Editing a minibinder against VirK from Bradyrhizobium jicamae

The surface that the binder covered on the VirK protein of Bradyrhizobium jicamae was made of strands and their connecting loops, with exposed hydrophobic side chains lying beside polar and charged ones. The binder was a helical miniprotein of 91 residues.

The target sequence, possibly a single domain of the protein: METLVMNRPTRNTLWGCLLVLILAEFYSCDARAQERPFQFITLDCLFRGQLSTTIEQGKLATTVPKDTLAITLSNFDYDKHTAMMIGNAGSDEVSFIPSQKKAVLVQFSKTGNGFMTSVSEPIGGKAIAFHSRHSWLFGEPIISEYQADCKVRK

The starting binder: DIDIDDITVNDFILFIKRLIKKAKKKKKKAKDDDDDDEEEKADKYLRALRRLLKKFKKYGKDNETGNVSGSSKKEAESLARELRAVKDLME

At the outset, the binder's opening loop lay along target Ser109, Thr111, Asn113 and Arg133, while its first and third helices met target Leu137, Phe138 and Glu140. Each step edited the incumbent, the best design up to that point. All structures and outcomes here came from computation, and none was measured in an assay.

The first step was I7L. Binder Ile7, in the opening loop, rested against target Leu137. Predicted affinity for the target after I7L was essentially unchanged. Leucine kept the same contact, as might be expected of a similarly sized hydrocarbon side chain, and the starting design remained the incumbent.

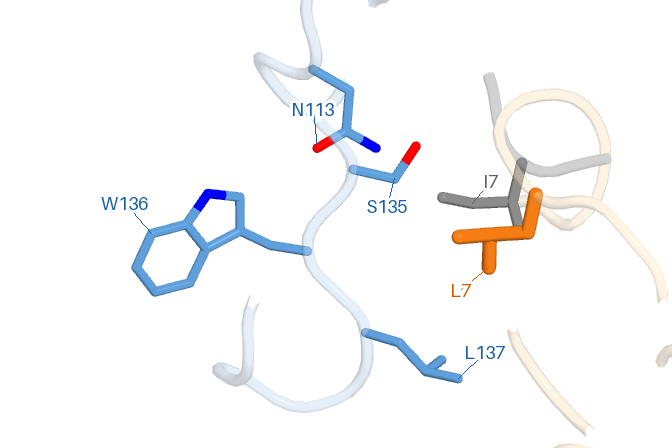
I7L is shown near target Asn113, Ser135, Trp136 and Leu137, with the old side chain gray, the new one orange and target residues blue. In every panel, a dashed line is a polar contact in that particular model; the text counts only contacts that most of the models share.

Step 2, I7Y, replaced the same isoleucine beside target Leu137. The predicted effect on affinity was beneficial. Tyrosine retained Leu137, reached target Ser135 and Trp136, and hydrogen bonded to Asn113 and the Trp136 backbone. A broad ring tipped with a hydroxyl probably suited this partly polar patch better than hydrocarbon alone. I7Y was carried forward.

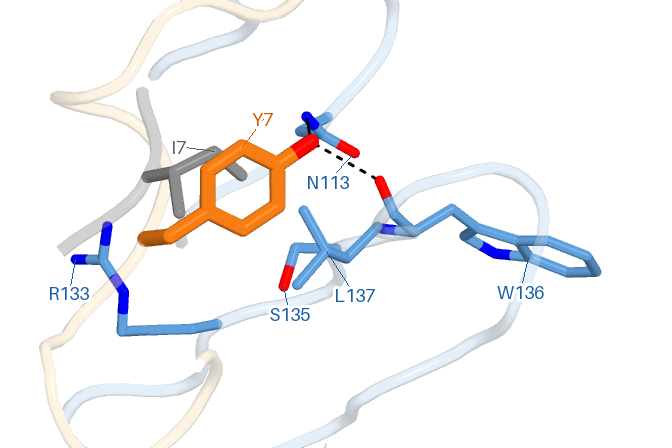
I7Y is shown with target Asn113, Arg133, Ser135, Trp136 and Leu137.

Step 3 was T8N/D11L/F15H. Binder Thr8 hydrogen bonded to target Asp67 and touched Leu69 and Arg133. In the first helix, Asp11 met target Ile142, and Phe15 lay against target Leu137, Phe138 and Glu140. The variant's predicted affinity fell far below the incumbent's, and it was dropped. It could not be placed reliably on the target, so its contacts offered no explanation. A polar histidine may have suited the hydrophobic patch poorly, but any of the edits could have been responsible.

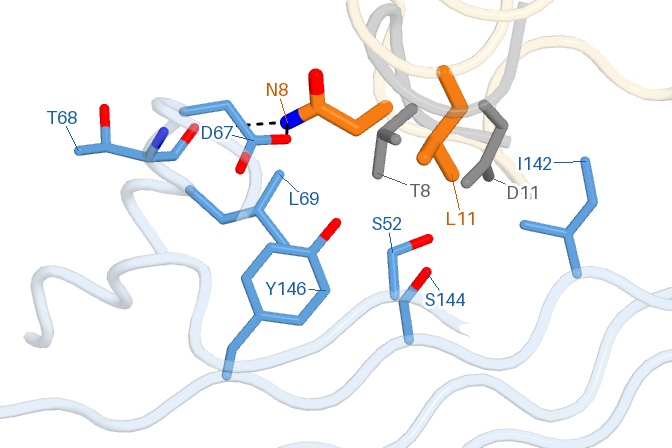
T8N and D11L are shown with target residues including Asp67, Leu69 and Ile142.

Step 4, D3E, lengthened a binder loop aspartate that only grazed target Thr111. Modelled affinity afterward was about the same. Glutamate made equally little contact, suggesting a peripheral position, and the incumbent stayed.

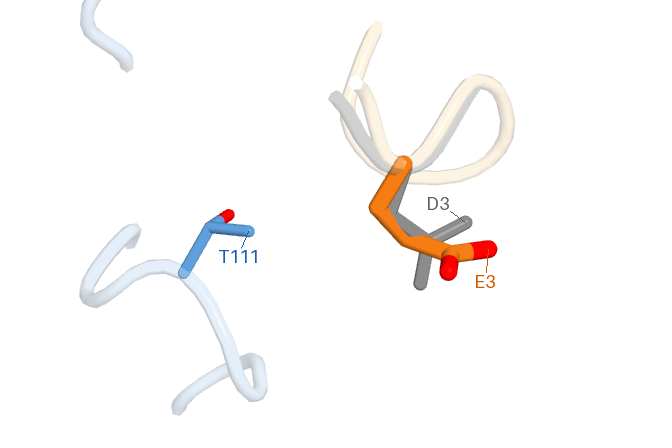
D3E is shown beside target Thr111.

Step 5 was D1Q/Y7I/N63D. Binder Asp1 brushed target Thr111, Tyr7 held the patch around target Trp136, and Asn63, in the second helix, had a backbone hydrogen bond with target Asn88. The predicted effect on affinity was detrimental, so the edits were discarded. Gln1 remained marginal and Asp63 still bonded to Asn88, but Ile7 kept only Leu137. Losing the tyrosine's hydrogen bonds was the likeliest cause, in keeping with step 2.

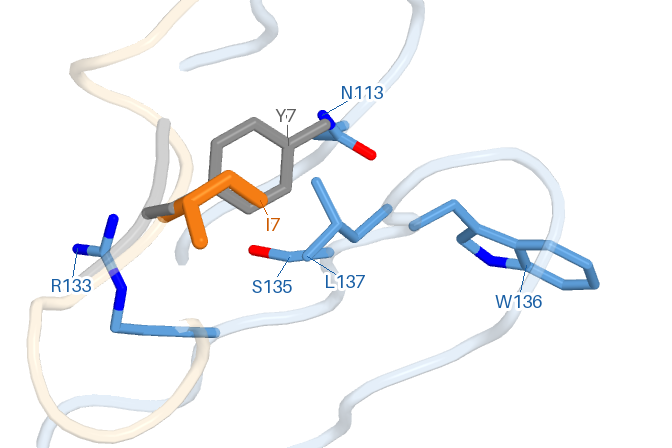
Y7I is shown with target Asn113, Ser135, Trp136 and Leu137.

Step 6, R18M/K25R, changed the first helix. Binder Arg18 touched target Glu56 and formed a salt bridge with Glu140, while Lys25 just reached target Gln57. Predicted affinity improved over the incumbent, and both edits were kept. Met18 lay across target Thr54, Glu56 and Glu140, and Arg25 settled against Gln57. Binder Lys21 also gained a salt bridge with target Glu56, and binder Asn10 a hydrogen bond to target Ser52. Methionine's flexible, nonpolar chain may have fitted the strand surface well, though its share of the gain was not isolated.

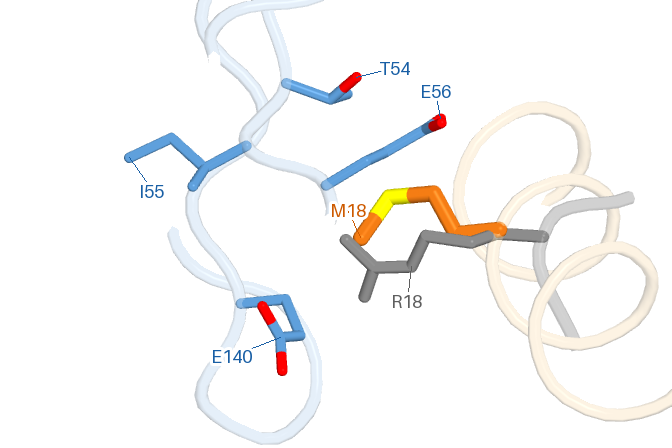
R18M is shown with target Thr54, Ile55, Glu56 and Glu140.

Step 7 was N10D/F15W. Binder Asn10 bonded to target Ser52 and touched Pro65, and Phe15 contacted target Leu137, Phe138 and Glu140. Computed affinity for the target was reduced, and the incumbent stood. Trp15 kept those neighbors and added a hydrogen bond to the Leu137 backbone. Asp10 traded Ser52 for backbone bonds at target Lys66 and Asp67, which put its negative charge close to that of Asp67. Repulsion or the tryptophan's bulk may have outweighed the added bonds.

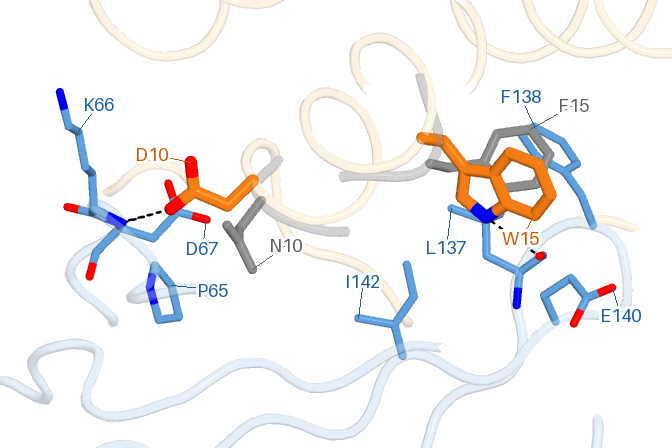
N10D and F15W are shown with target residues including Lys66, Asp67, Leu137 and Phe138.

Step 8 was S69N/K87A. Binder Ser69, in a loop, had no lasting target contact, while Lys87, in the third helix, touched target Phe138. No appreciable effect on affinity was predicted, and neither edit was adopted. Asn69 only skimmed target Asn88 and Ala87 lost touch with the target, which suggested that the lysine's contact was dispensable.

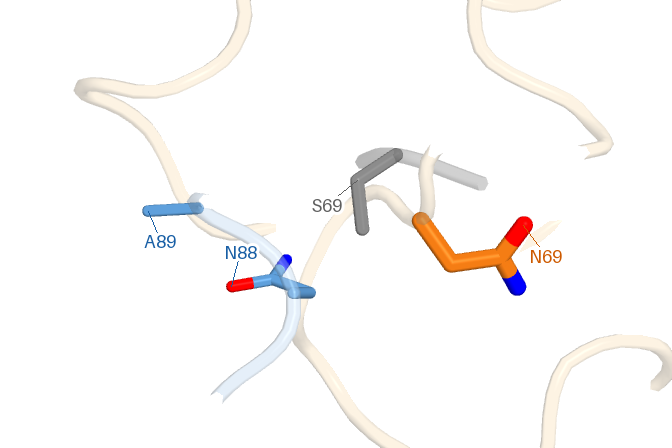
S69N is shown near target Asn88 and Ala89.

Step 9 was N10Q/L14A/R84N. Binder Asn10 engaged target Ser52 and Pro65, Leu14 sat against target Thr54, Thr63 and Ile142, and Arg84 leaned on target Phe138. Predicted affinity diminished relative to the incumbent, which stayed. Asn84 still met Phe138, but Gln10 lacked the Ser52 bond while touching Pro65 and Asp67, and Ala14 scarcely reached the strands. Both the missing bond and the lost hydrophobic bulk were plausible costs.

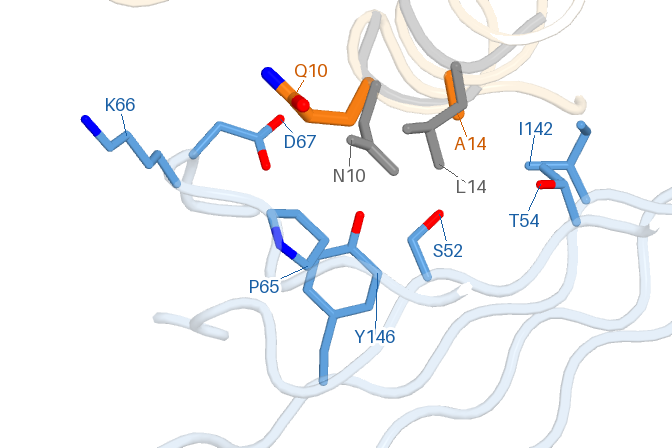
N10Q and L14A are shown with target residues including Ser52, Thr54, Pro65 and Ile142.

Step 10 was D6R/Y7H. Binder Asp6 hydrogen bonded to target Ser109, Thr111 and Asn113, touched Phe115 and had a backbone bond with Arg133. Tyr7 occupied its site around target Trp136. Modelled affinity after the pair was greatly reduced, and it was set aside. The binder shifted, leaving Arg6 and His7 in faint contact around target Ala89. Reversing a charge near Arg133 while shrinking the ring probably dislodged the loop.

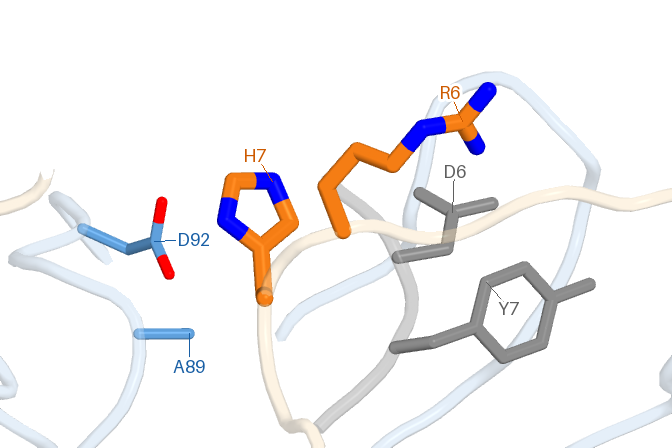
D6R and Y7H are shown near target Ala89 and Asp92, with the old binder overlaid on the new pose.

Step 11, I13L, altered a residue of the binder's first helix that had no consistent target contact. The expected effect on affinity was negligible. Leucine stayed clear of the target too, leaving this conservative swap little to influence, and the incumbent was unchanged.

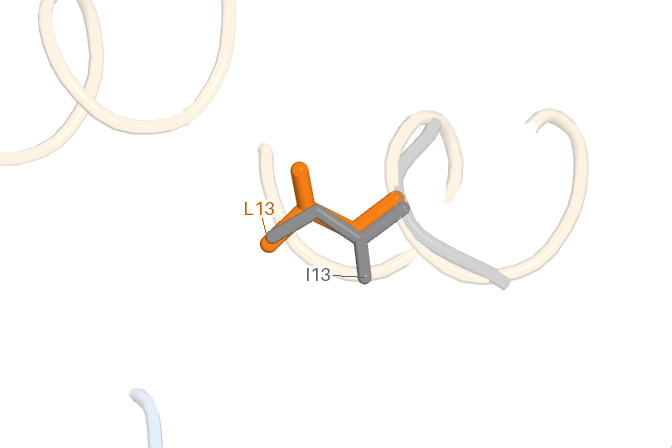
I13L is shown, with no target residue near enough to be drawn.

Step 12 was I2L/D11F/K21E. Binder Ile2 touched target Phe138, Asp11 met target Ile142, and Lys21 paired with target Glu56. Predicted affinity dropped far below that of the incumbent, so none was kept. Phe11 spread over target Ser135, Leu137 and Ile142, but Leu2 left Phe138, as did binder Leu83, and Glu21 lost the salt bridge. An acid facing Glu56 was probably unfavorable, and the new ring may also have crowded the interface.

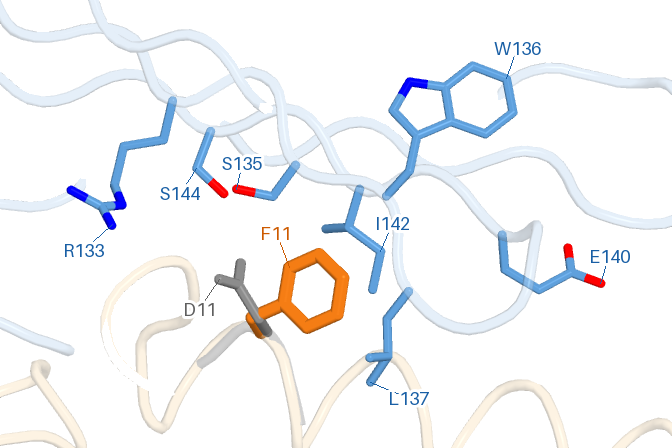
D11F is shown with target residues including Arg133, Ser135, Leu137 and Ile142.

Step 13 was T8A/K17R/K21R. Binder Thr8 touched target Leu69 and Arg133, Lys17 had no stable partner, and Lys21 paired with target Glu56. The computed effect on affinity was beneficial, and this variant became the incumbent. Arg17 formed a salt bridge with target Asp67, Arg21 preserved the one with Glu56, and Ala8 kept Arg133. The binder shifted, bringing its Val9 against target Asn88, while its Asp6 gave up hydrogen bonds to target Ser109 and Asn113. The new charge pairing may have helped, as may the room left by alanine.

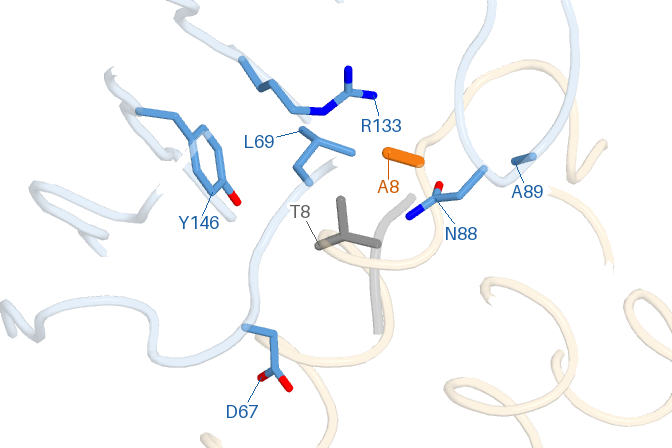
T8A is shown with target residues including Asp67, Leu69, Asn88 and Arg133.

Step 14 was F15L. Binder Phe15 now lay against target Leu137, Phe138, Glu140 and Ile142. Predicted affinity held at about the incumbent's level, and phenylalanine stayed. Leucine reached the same residues, and binder Lys87 gained a salt bridge with target Glu140. The site seemed to accept hydrophobic bulk without requiring a ring.

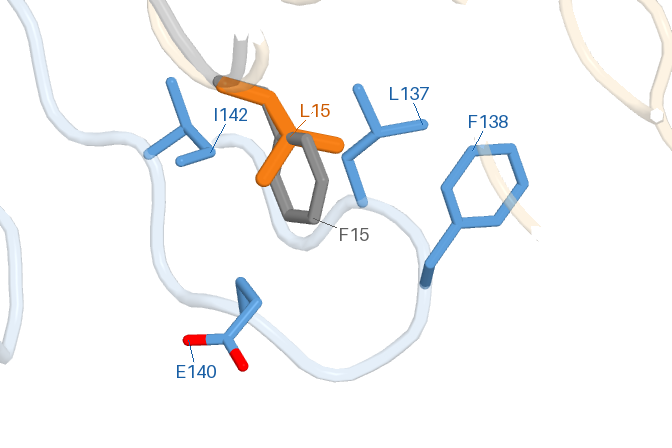
F15L is shown with target Leu137, Phe138, Glu140 and Ile142.

Step 15 was N10Q/V68L/R84N. In the shifted pose, binder Asn10 hydrogen bonded to target Asn88 and the Thr68 backbone and touched Leu69. Binder Val68 had no regular contact, and Arg84 met target Phe138. Predicted affinity for the target was reduced, and the incumbent remained. Leu68 stayed away and Asn84 kept Phe138, while Gln10 touched target Leu69 and Tyr146 without either hydrogen bond. The longer amide probably fitted less well, although R84N accompanied it both here and in step 9 and could have contributed.

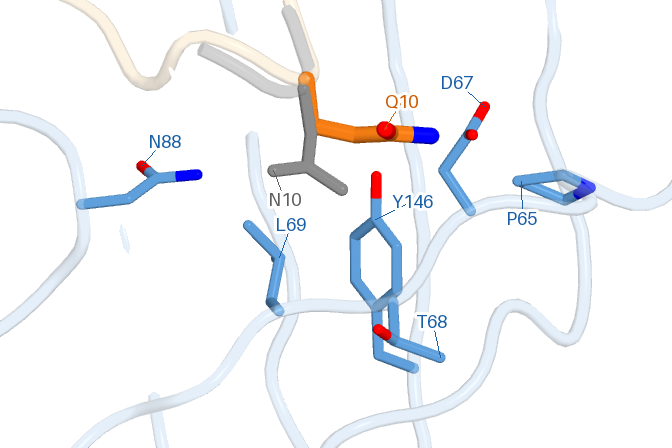
N10Q is shown with target residues including Thr68, Leu69, Asn88 and Tyr146.

Step 16 was D6Y/A8Q. Binder Asp6 rested on target Ser109, and Ala8 on target Arg133. The modelled effect on affinity was detrimental, and the pair was not retained. Tyr6 only brushed target Ala89 and Gly90, and Gln8 moved to target Phe115. Binder Tyr7 lost both target Leu137 and its bond to the Trp136 backbone, suggesting that larger neighbors had pulled it from its site.

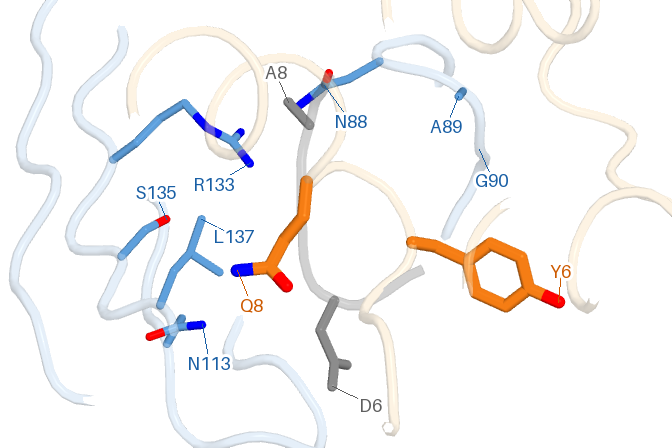
D6Y and A8Q are shown with target residues including Ala89, Gly90, Arg133 and Leu137.

The best design overall came from step 13 and carried I7Y/T8A/K17R/R18M/K21R/K25R. It had a confidently modelled interface and was predicted to bind far better than the starting design.

Its sequence: DIDIDDYAVNDFILFIRMLIRKAKRKKKKAKDDDDDDEEEKADKYLRALRRLLKKFKKYGKDNETGNVSGSSKKEAESLARELRAVKDLME

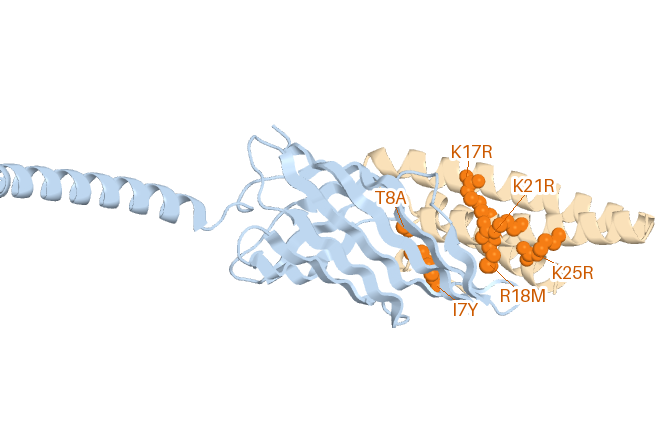
The whole final complex is shown with the target pale blue, the binder pale orange and side chains that differ from the start as orange spheres.

For this target, the predictions favored an interface carried by the binder's opening loop and first helix. The clearest preference was tyrosine at binder position 7, covering target Ser135 and Leu137 and bonding to the Trp136 backbone. Hydrophobic side chains at binder positions 14, 15 and 18 covered the surface around target Ile142, with phenylalanine or leucine serving at 15. Binder Ile2, Phe12 and the third helix added contacts at target Leu137 and Phe138.

Around this core, the favored design placed arginines at binder positions 17, 21 and 25 toward target Asp67 and Glu56. It kept binder Asn10 bonded to target Thr68 and Asn88, and binder Asp11 paired with target Arg133. These preferences were less certain because the edits came in groups. With the same caution, the predictions argued against acids at binder positions 10 and 21, glutamine at 10, large side chains at 6 and 8, hydrophobic replacements at 11, alanine at 14, histidine or tryptophan at 15, and giving up the tyrosine at 7.